Q: The target is an Aspergillus protein annotated as containing a ubiquitin 3 binding protein But2 C-terminal domain. The site mixes aromatic rings, acidic side chains and backbone polar groups across strands and loops. How can a 94-residue minibinder cover the greasy parts while satisfying the polar ones?

The target sequence: MFKSLGILVSLLLSTTIAAPSLTSSARRSCSTAFPWTIDTLSAATPDTPSIGHEFTLARSGNPLNNTVISAITFFIPDNAYGCNLNIQIPILAANQIASGASSALFWSTAPWDNYNNLPTWNNPPAITTNVGSFNFPTVAVTSPYTTTISSSSCANTLSYLVELSSWQGAAGSVDFNAQNGLGFTVIYNC

The starting binder: MTYEEFEKEAAVPPGSDEVLDFLESKGIDILSAAVPNGEYAGKDVKAAVIVSTDMSKADLKKLLKEKFGENVDVNFWFKSKETGKNRYNVFVKE

The two are predicted to dock like this:
């Protein structure tokens, strides 16, 4: 019935299916950028800059006095492509890095002067657009994970402003220092 | 922390003196040579330097590559309204 089909099946098996091994190139390593700095902006000290590596968010039912937001700077080399802002979460105890209402909004920003004019609550980074969200874990985490927050084209400087979402209505906080397996990265050239 | 406290905690790469001397010899202002945590922190970085200069990115990159070879990144940050100069992060790798 299908003498020519038997030949075609043989040709397909020998030519096309045997060649897909080239698709295994998906395991090539991406490049990773870590935060250069993290600046914190506090409504309680609205003209006081703070630069460092600690990521801090806070919000309460009275946000004028208790709000803290964080600004993150990354430097990316020339000719990079496919920038993905990620967060890495390790094994954690309950409430280890976040408590209460811990849903956060991420905004892209213009870069700022990290030398002469550090950002403050009263002089914050200029927001460009909302780029994503993340719910910081308040319960125990039993297995490490990574979540993509945003995808964008690359630039030499990528910067973000992060705040707890006001729609939650409840107090919340996030506080941690970056370390291996905990914190923000930009993954590129994947 | 304050910027002064932050700068005191940052590390200066041990091989950076050659890069700093070269930049100074070209009249390029060095604002900071300390490496905070990040992609270049804890790697084989000869130097990571914040500079201020009237030079374009292309000219600065060419100058540095001529001296230090192809393992140079010049990242534009912004143009200062106060000085009218460009600010770059300069990375020289091993």
């Amino acid at each position: 019935m299908f003498k020519s089909l038997g030949i075609l099946v043989s040709l397909l098996l020998s030519t096309t299916i045997a060649a897909p091994s080239l698709t295994s190139s998906a395991r090539r390593s991406c490049s990773t950028a870590f935060p250069w700095t993290i600046d914190t902006l506090s409504a309680a000290t609205p003209d006081t800059p703070s630069i460092g590596h600690e990521f801090t968010l806070a919000r309460s039912g009275n946000p004028l006095n208790n709000t803290v937001i964080s600004a993150i700077t990354f430097f990316i080399p020339d000719n990079a492509y496919g920038c993905n802002l990620n967060i890495q979460i390790p094994i954690l105890a309950a409430n280890q890095i976040a408590s209460g209402a811990s849903s956060a909004l991420f905004w892209s920003t213009a870069p700022w002067d990290n030398y002469n004019n550090l950002p403050t609550w009263n002089n914050p980074p200029a927001i460009t657009t909302n780029v994503g969200s993340f719910n910081f874990p308040t319960v125990a985490v039993t297995s490490p994970y990574t979540t993509t927050i945003s995808s964008s084209s690359c630039a030499n400087t990528l910067s973000y402003l992060v705040e707890l979402s006001s729609w939650q209505g409840a107090a919340g906080s996030v506080d941690f220092n970056a370390q291996n397996g905990l914190g923000f990265t930009v993954i590129y050239n994947c | 922390m304050t910027y002064e406290e932050f700068e005191k905690e940052a590390a200066v790469p041990p091989g950076s003196d050659e890069v700093l001397d070269f930049l100074e010899s070209k009249g390029i202002d060095i604002l900071s040579a300390a490496v905070p945590n990040g992609e270049y922190a804890g790697k084989d970085v000869k130097a990571a330097v914040i500079v201020s200069t009237d030079m374009s990115k292309a000219d600065l990159k060419k100058l540095l590559k001529e001296k230090f070879g192809e393992n140079v990144d010049v990242n534009f940050w912004f143009k200062s309204k106060e000085t009218g100069k460009n600010r770059y992060n300069v990375f020289v790798k091993e």

A: Each variant probes that by making swaps in the working design, the best binder up to that point. All structures and binding effects here are computed, not measured.

Q: Explain what Tyr3 to Phe, Asn75 to Asp and Glu82 to Ile do to binding.

A: They are predicted to impair it severely, leaving no reliable pose. The binder's Tyr3 lies against target Ile51, Tyr115 and Leu118, while its Asn75 hydrogen-bonds to the backbone of target Ile76. Asp cannot donate a hydrogen bond as Asn does, which may matter, but three simultaneous swaps obscure the cause.

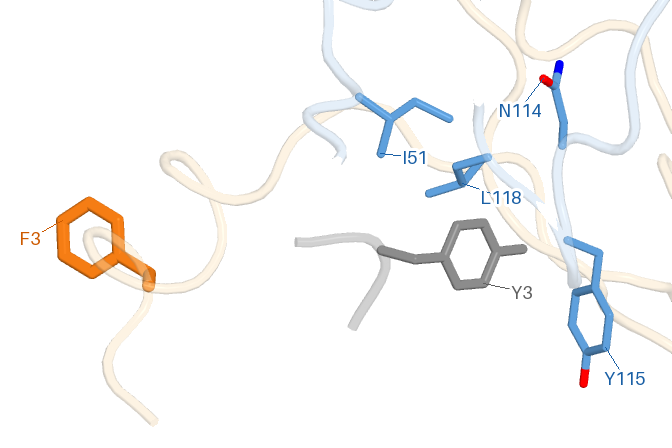
Tyr3 to Phe, overlaid on the earlier pose near target Ile51, Tyr115 and Leu118, with the old side chain gray, the new orange and target residues blue. Dashes in these pictures mark polar contacts in a single prediction; some don't hold up in repeat predictions, and the text doesn't count them.

Q: What happens to affinity with Met1 to Ile, Pro36 to Asn and Asn89 to Phe?

A: Predicted affinity falls sharply, and the placement becomes uncertain. Met1 bonds to target Ser50 and Ile51 through its backbone, which Ile could also offer. Pro36 rests on target Trp36, and Asn89 on target Phe75. Losing proline's rigid ring or crowding position 89 could each be costly.

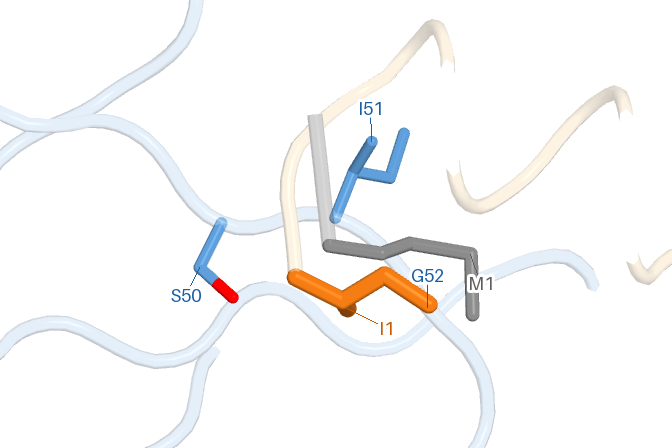
Met1 to Ile beside target Ser50, Ile51 and Gly52.

Q: If Trp77 to Tyr, Phe78 to Ser and Asn89 to Ala were the only differences, would binding remain the same?

A: Yes, it is expected to stay about the same, although the pose shifts. On the binder's third strand, Tyr77 keeps tryptophan's contacts with target Phe75 and Asn114, adds Tyr115, and hydrogen-bonds to Asn114 instead of the Trp112 backbone. Ser78 only grazes target Asp113, while Ala89 still meets target Phe75. Gains and losses may cancel. The starting binder remains the working design.

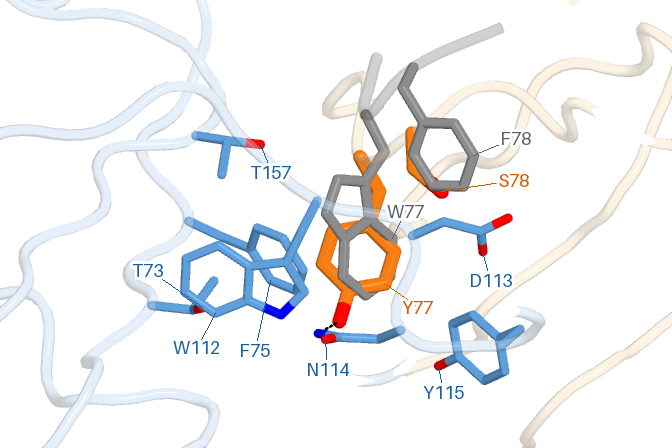
Trp77 to Tyr and Phe78 to Ser near target Phe75 and Trp112 through Tyr115.

Q: After Phe6 to Tyr, Asn37 to Asp and Trp77 to Lys, how well does it bind?

A: Probably far less well, with no dependable modelled pose. Phe6, on the first helix, nestles against target Thr37, Ile51, Gly52 and His53, where an added hydroxyl may not fit. Asp37 adds charge at a position touching target His53, and Lys77 removes the ring that covers target Phe75.

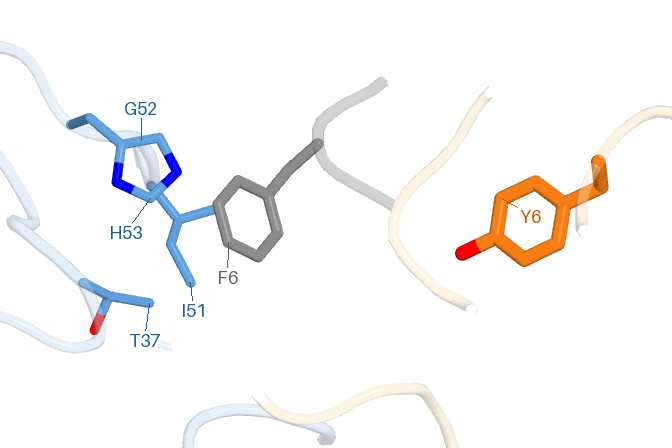
Phe6 to Tyr, overlaid on the earlier pose by target Thr37, Ile51, Gly52 and His53.

Q: What do Asn37 to Tyr, Lys57 to Asp and Phe76 to Tyr do to binding?

A: They greatly weaken predicted binding, and no clear pose emerges. Lys57 forms a salt bridge with target Asp78 and a hydrogen bond with target Asn156, so reversing its charge plausibly brings repulsion. Tyr37 adds bulk near target His53. Position 76 bonds through its backbone, which Tyr retains.

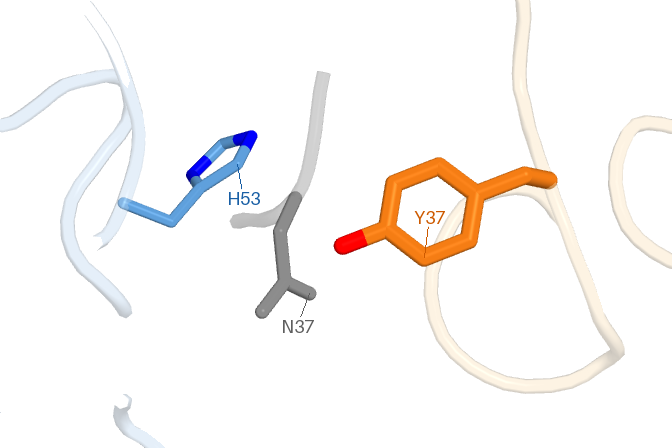
Asn37 to Tyr, overlaid on the earlier pose beside target His53.

Q: How does affinity respond to Leu31 to Tyr, Asn37 to Asp and Glu39 to Arg?

A: It falls in the prediction, without a trustworthy pose. Leu31 leans on target Tyr115, where a ring might be too large. The other swaps change charges in the binder loop beside target His53 and Phe34. The old contacts single out no cause.

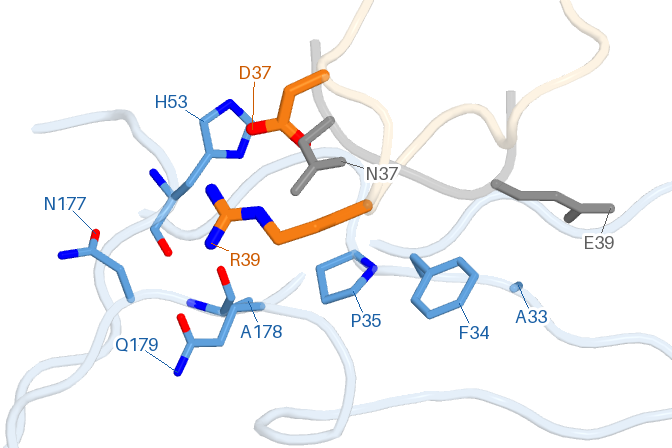
Glu39 to Arg and Asn37 to Asp, overlaid on the earlier pose near target Phe34, Pro35 and His53.

Q: With only Ala48 to Gly, Asn75 to Glu and Phe78 to Leu, would binding stay the same?

A: No, it is predicted to decrease steeply, with the pose unresolved. Ala48 hardly reaches target Trp36, but glycine could loosen its strand. Leu78 removes a ring from beside target Asp113. Like Asp earlier, Glu75 cannot donate a hydrogen bond to the target backbone, a possible shared cause.

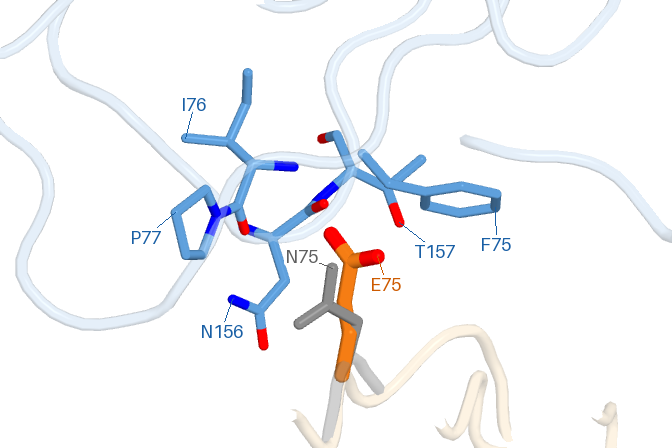
Asn75 to Glu, overlaid on the earlier pose near target Ile76, Pro77 and Asn156.

Q: How well does it bind after Tyr3 to Arg, Phe6 to Leu and Asp73 to Tyr?

A: Much less well, by prediction, and it finds no convincing position. Asp73 only brushes target Pro77. The other swaps remove both first-helix rings that flank target Ile51, which seems the likelier loss.

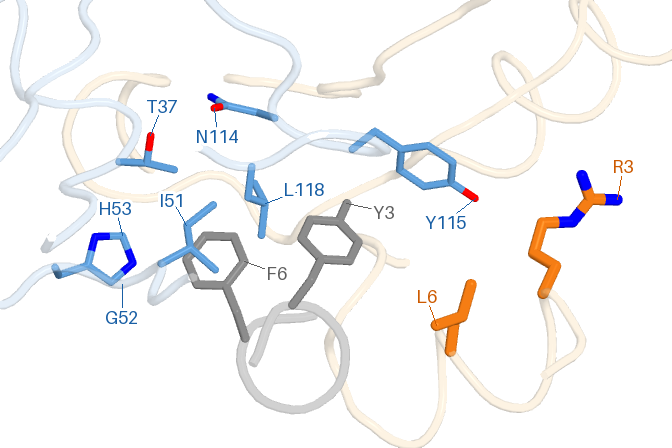
Phe6 to Leu and Tyr3 to Arg, overlaid on the earlier pose near target Ile51, His53 and Tyr115.

Q: Explain the effect of Phe6 to Leu, Asn37 to Ile and Arg87 to His.

A: They impair predicted binding and leave the pose in doubt. Leu6 is hydrophobic but lacks a flat face to lay against target Gly52 and His53, and Ile37 removes a nearby polar group. Histidine, shorter and mostly neutral, is unlikely to replace Arg87's salt bridge with target Asp113.

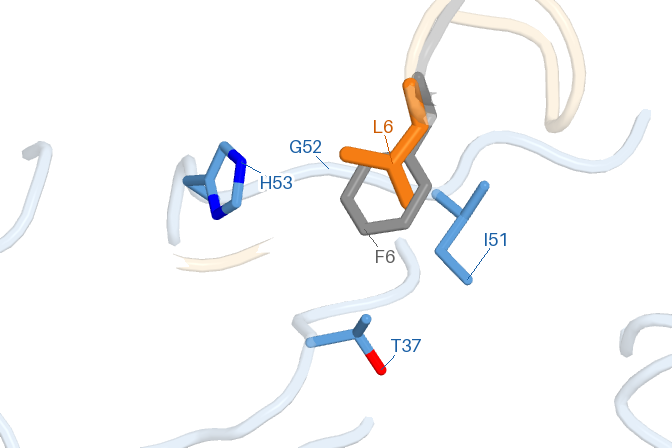
Phe6 to Leu beside target Thr37, Ile51, Gly52 and His53.

Q: What happens to affinity with Ala11 to Pro, Leu20 to Val and Phe76 to Tyr?

A: Predicted affinity rises, and this becomes the working design. Positions 11 and 20 have no lasting target contact before or after, and Tyr76 keeps the backbone hydrogen bonds to target Asn156 and Thr157. The new contacts lie elsewhere: the binder's Glu39 settles against target Phe34, while its Tyr40 bonds to that residue's backbone and meets target Trp36. The effect may be indirect, and no single swap can be credited.

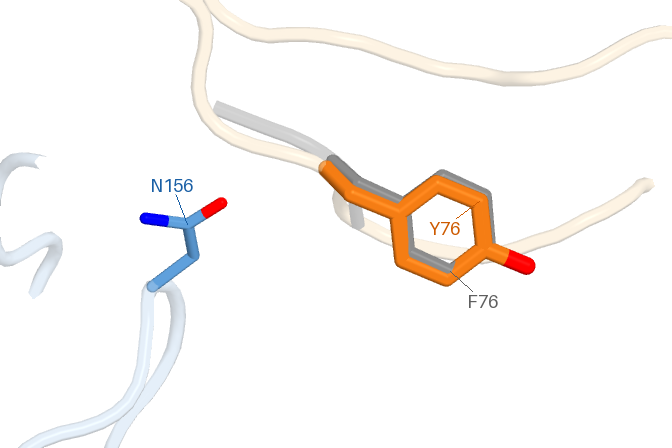
Phe76 to Tyr beside target Asn156.

Q: If Met1 to Tyr, Glu39 to Gln and Tyr40 to Lys were the only differences from that design, would binding be unchanged?

A: No, it is expected to decrease. Tyr1 keeps the backbone pairing with target Ile51 and adds a bond to Ser50. However, Gln39 scarcely reaches target Phe34, and Lys40 loses tyrosine's hold on target Phe34 and Trp36. Uncovering those rings probably outweighs the added bond.

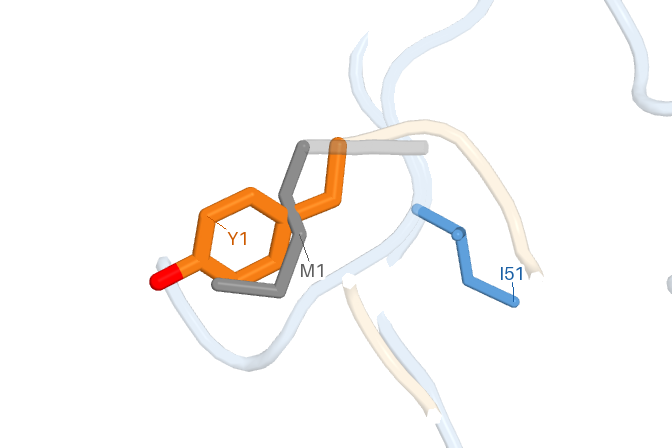
Met1 to Tyr beside target Ile51.

Q: After Trp77 to Glu, Phe78 to Ser and Glu82 to Lys, how well does it bind?

A: Probably far worse, and the modelled placement is unreliable. Trp77 covers target Phe75 and Asn114, Phe78 meets target Trp112 and Asp113, and Glu82 has no persistent contact. Ser78 was tolerated earlier alongside Tyr77, so suspicion falls on Glu77, which puts charge where a ring sat.

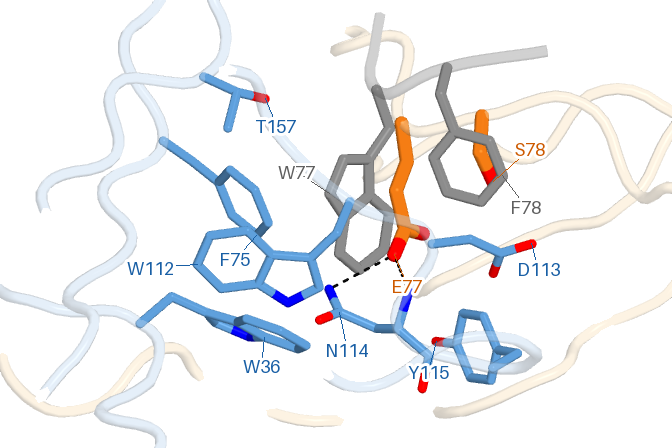
Trp77 to Glu and Phe78 to Ser near target Phe75, Trp112, Asp113 and Asn114.

Q: What do Thr2 to Ile, Phe6 to Ser and Lys61 to Leu do to binding?

A: They are computed to impair it badly, with no settled pose. Thr2 merely skims target Ile51. Ser6 is too small to fill the ring's place beside it, and Leu61 gives up a salt bridge to target Asp78. Either loss could contribute.

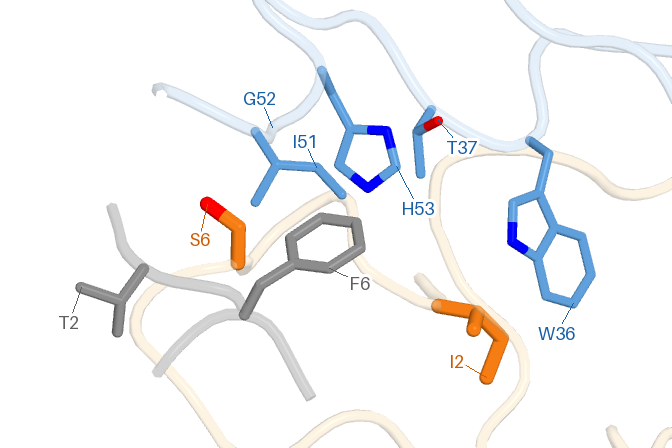
Phe6 to Ser and Thr2 to Ile, overlaid on the earlier pose near target Thr37, Ile51 and His53.

Q: How does affinity respond to Ser32 to Met, Val35 to Asn and Val49 to Leu?

A: It rises markedly in the prediction, making this the working design. Position 32 trades a faint touch on target Tyr115 for one on Trp36, position 35 eases away from that tryptophan, and position 49 stays out of steady contact.

Around them, the binder's Asn37 and Ala41 gain contact with target Phe34, and its Ile50 with target Trp36. Pro36 leaves target Thr37, while Glu39's contact and Tyr40's hydrogen bond with target Phe34 disappear. The loop may be seated better, though these contacts do not reveal which swap is responsible.

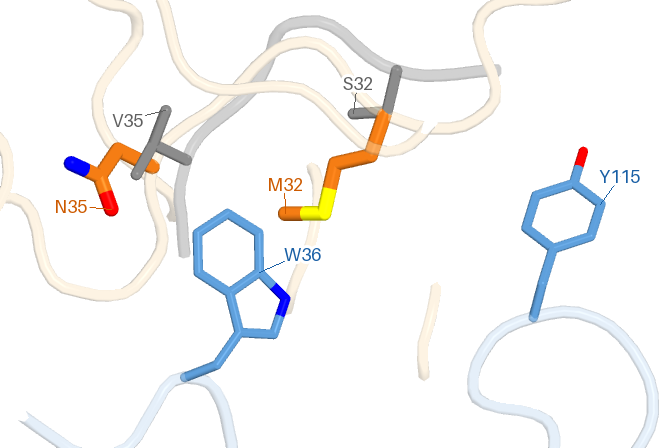
Val35 to Asn and Ser32 to Met near target Trp36 and Tyr115.

Q: With just Phe6 to Val, Lys57 to Arg and Phe91 to Ile, would binding remain the same?

A: No, predicted binding drops heavily, and the pose becomes indeterminate. Arg57 keeps the charge that pairs with target Asp78. Val6 and Ile91, however, replace flat rings with smaller, branched groups, perhaps leaving gaps at target Ile51 and Trp36, respectively.

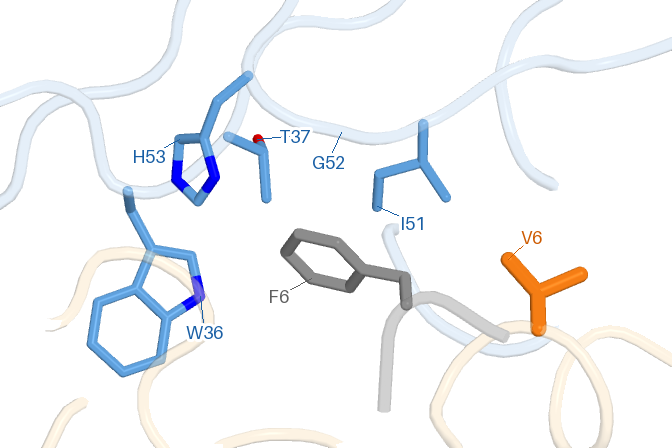
Phe6 to Val, overlaid on the earlier pose by target Thr37, Ile51, Gly52 and His53.

Q: How well does it bind after Asn37 to Pro, Trp77 to Phe and Arg87 to His?

A: Probably much less well, in a shifted modelled pose. Pro37 meets target His53 but loses asparagine's hydrogen bonds to the backbone of target Phe34 and Pro35. The binder's Tyr40 and Ala41 also leave Phe34, and its Pro36 loses a bond to His53. Phe77 keeps most of tryptophan's contacts, while His87 forfeits the salt bridge to target Asp113. The loop and the salt bridge look the likelier causes.

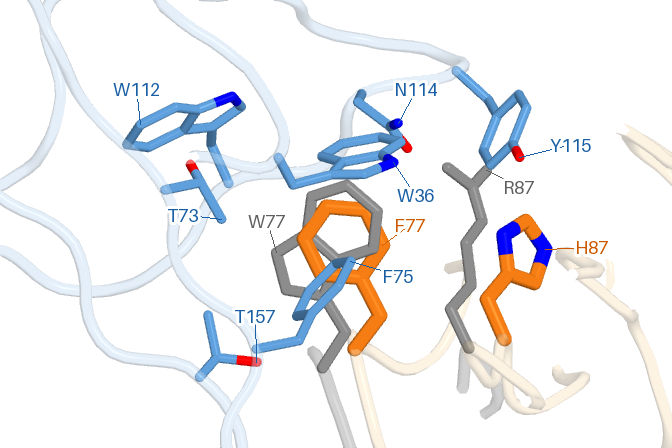
Trp77 to Phe and Arg87 to His near target Phe75, Asn114, Tyr115 and Thr157.

Q: Which design is best overall?

A: The one carrying Ala11 to Pro, Leu20 to Val, Ser32 to Met, Val35 to Asn, Val49 to Leu and Phe76 to Tyr. It is predicted to bind far better than the starting binder, with a confidently modelled interface.

Its sequence: MTYEEFEKEAPVPPGSDEVVDFLESKGIDILMAANPNGEYAGKDVKAALIVSTDMSKADLKKLLKEKFGENVDVNYWFKSKETGKNRYNVFVKE

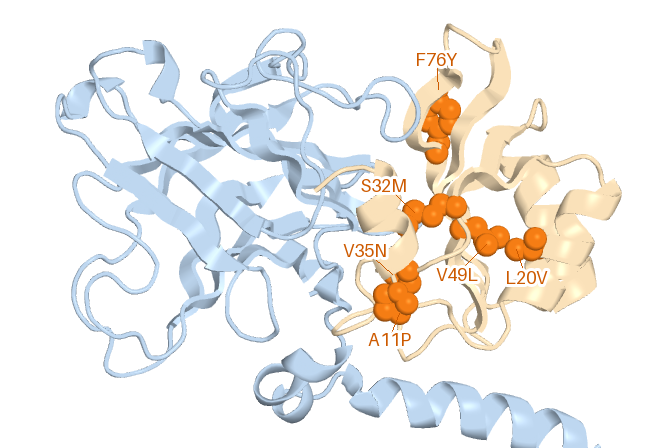
The final complex, with the target pale blue, the binder pale orange and side chains that differ from the start as orange spheres.

Q: What does this target want from a binder?

A: The predictions favor covering its hydrophobic patches with rings: binder Tyr3 and Phe6 around target Ile51, Trp77 against target Phe75, and Phe91, Pro36 and Ile50 at target Trp36. Tyr at 77 is tolerated in one combination. Target Phe34 suits a close-fitting loop, with Asn37 supplying hydrogen bonds and Tyr40 a ring.

They also favor positive charges, with Lys57 and Lys61 facing target Asp78 and Arg87 facing target Asp113, a neutral amide at binder position 75, and backbone hydrogen bonds from positions 1 and 76.

They disfavor replacing Phe6 or Asn37, putting acids at 75 or charges at 77, and giving up salt bridges, although each inference rests on grouped swaps. Both predicted gains come from changes at or beyond the edge of the interface that leave these anchors in place.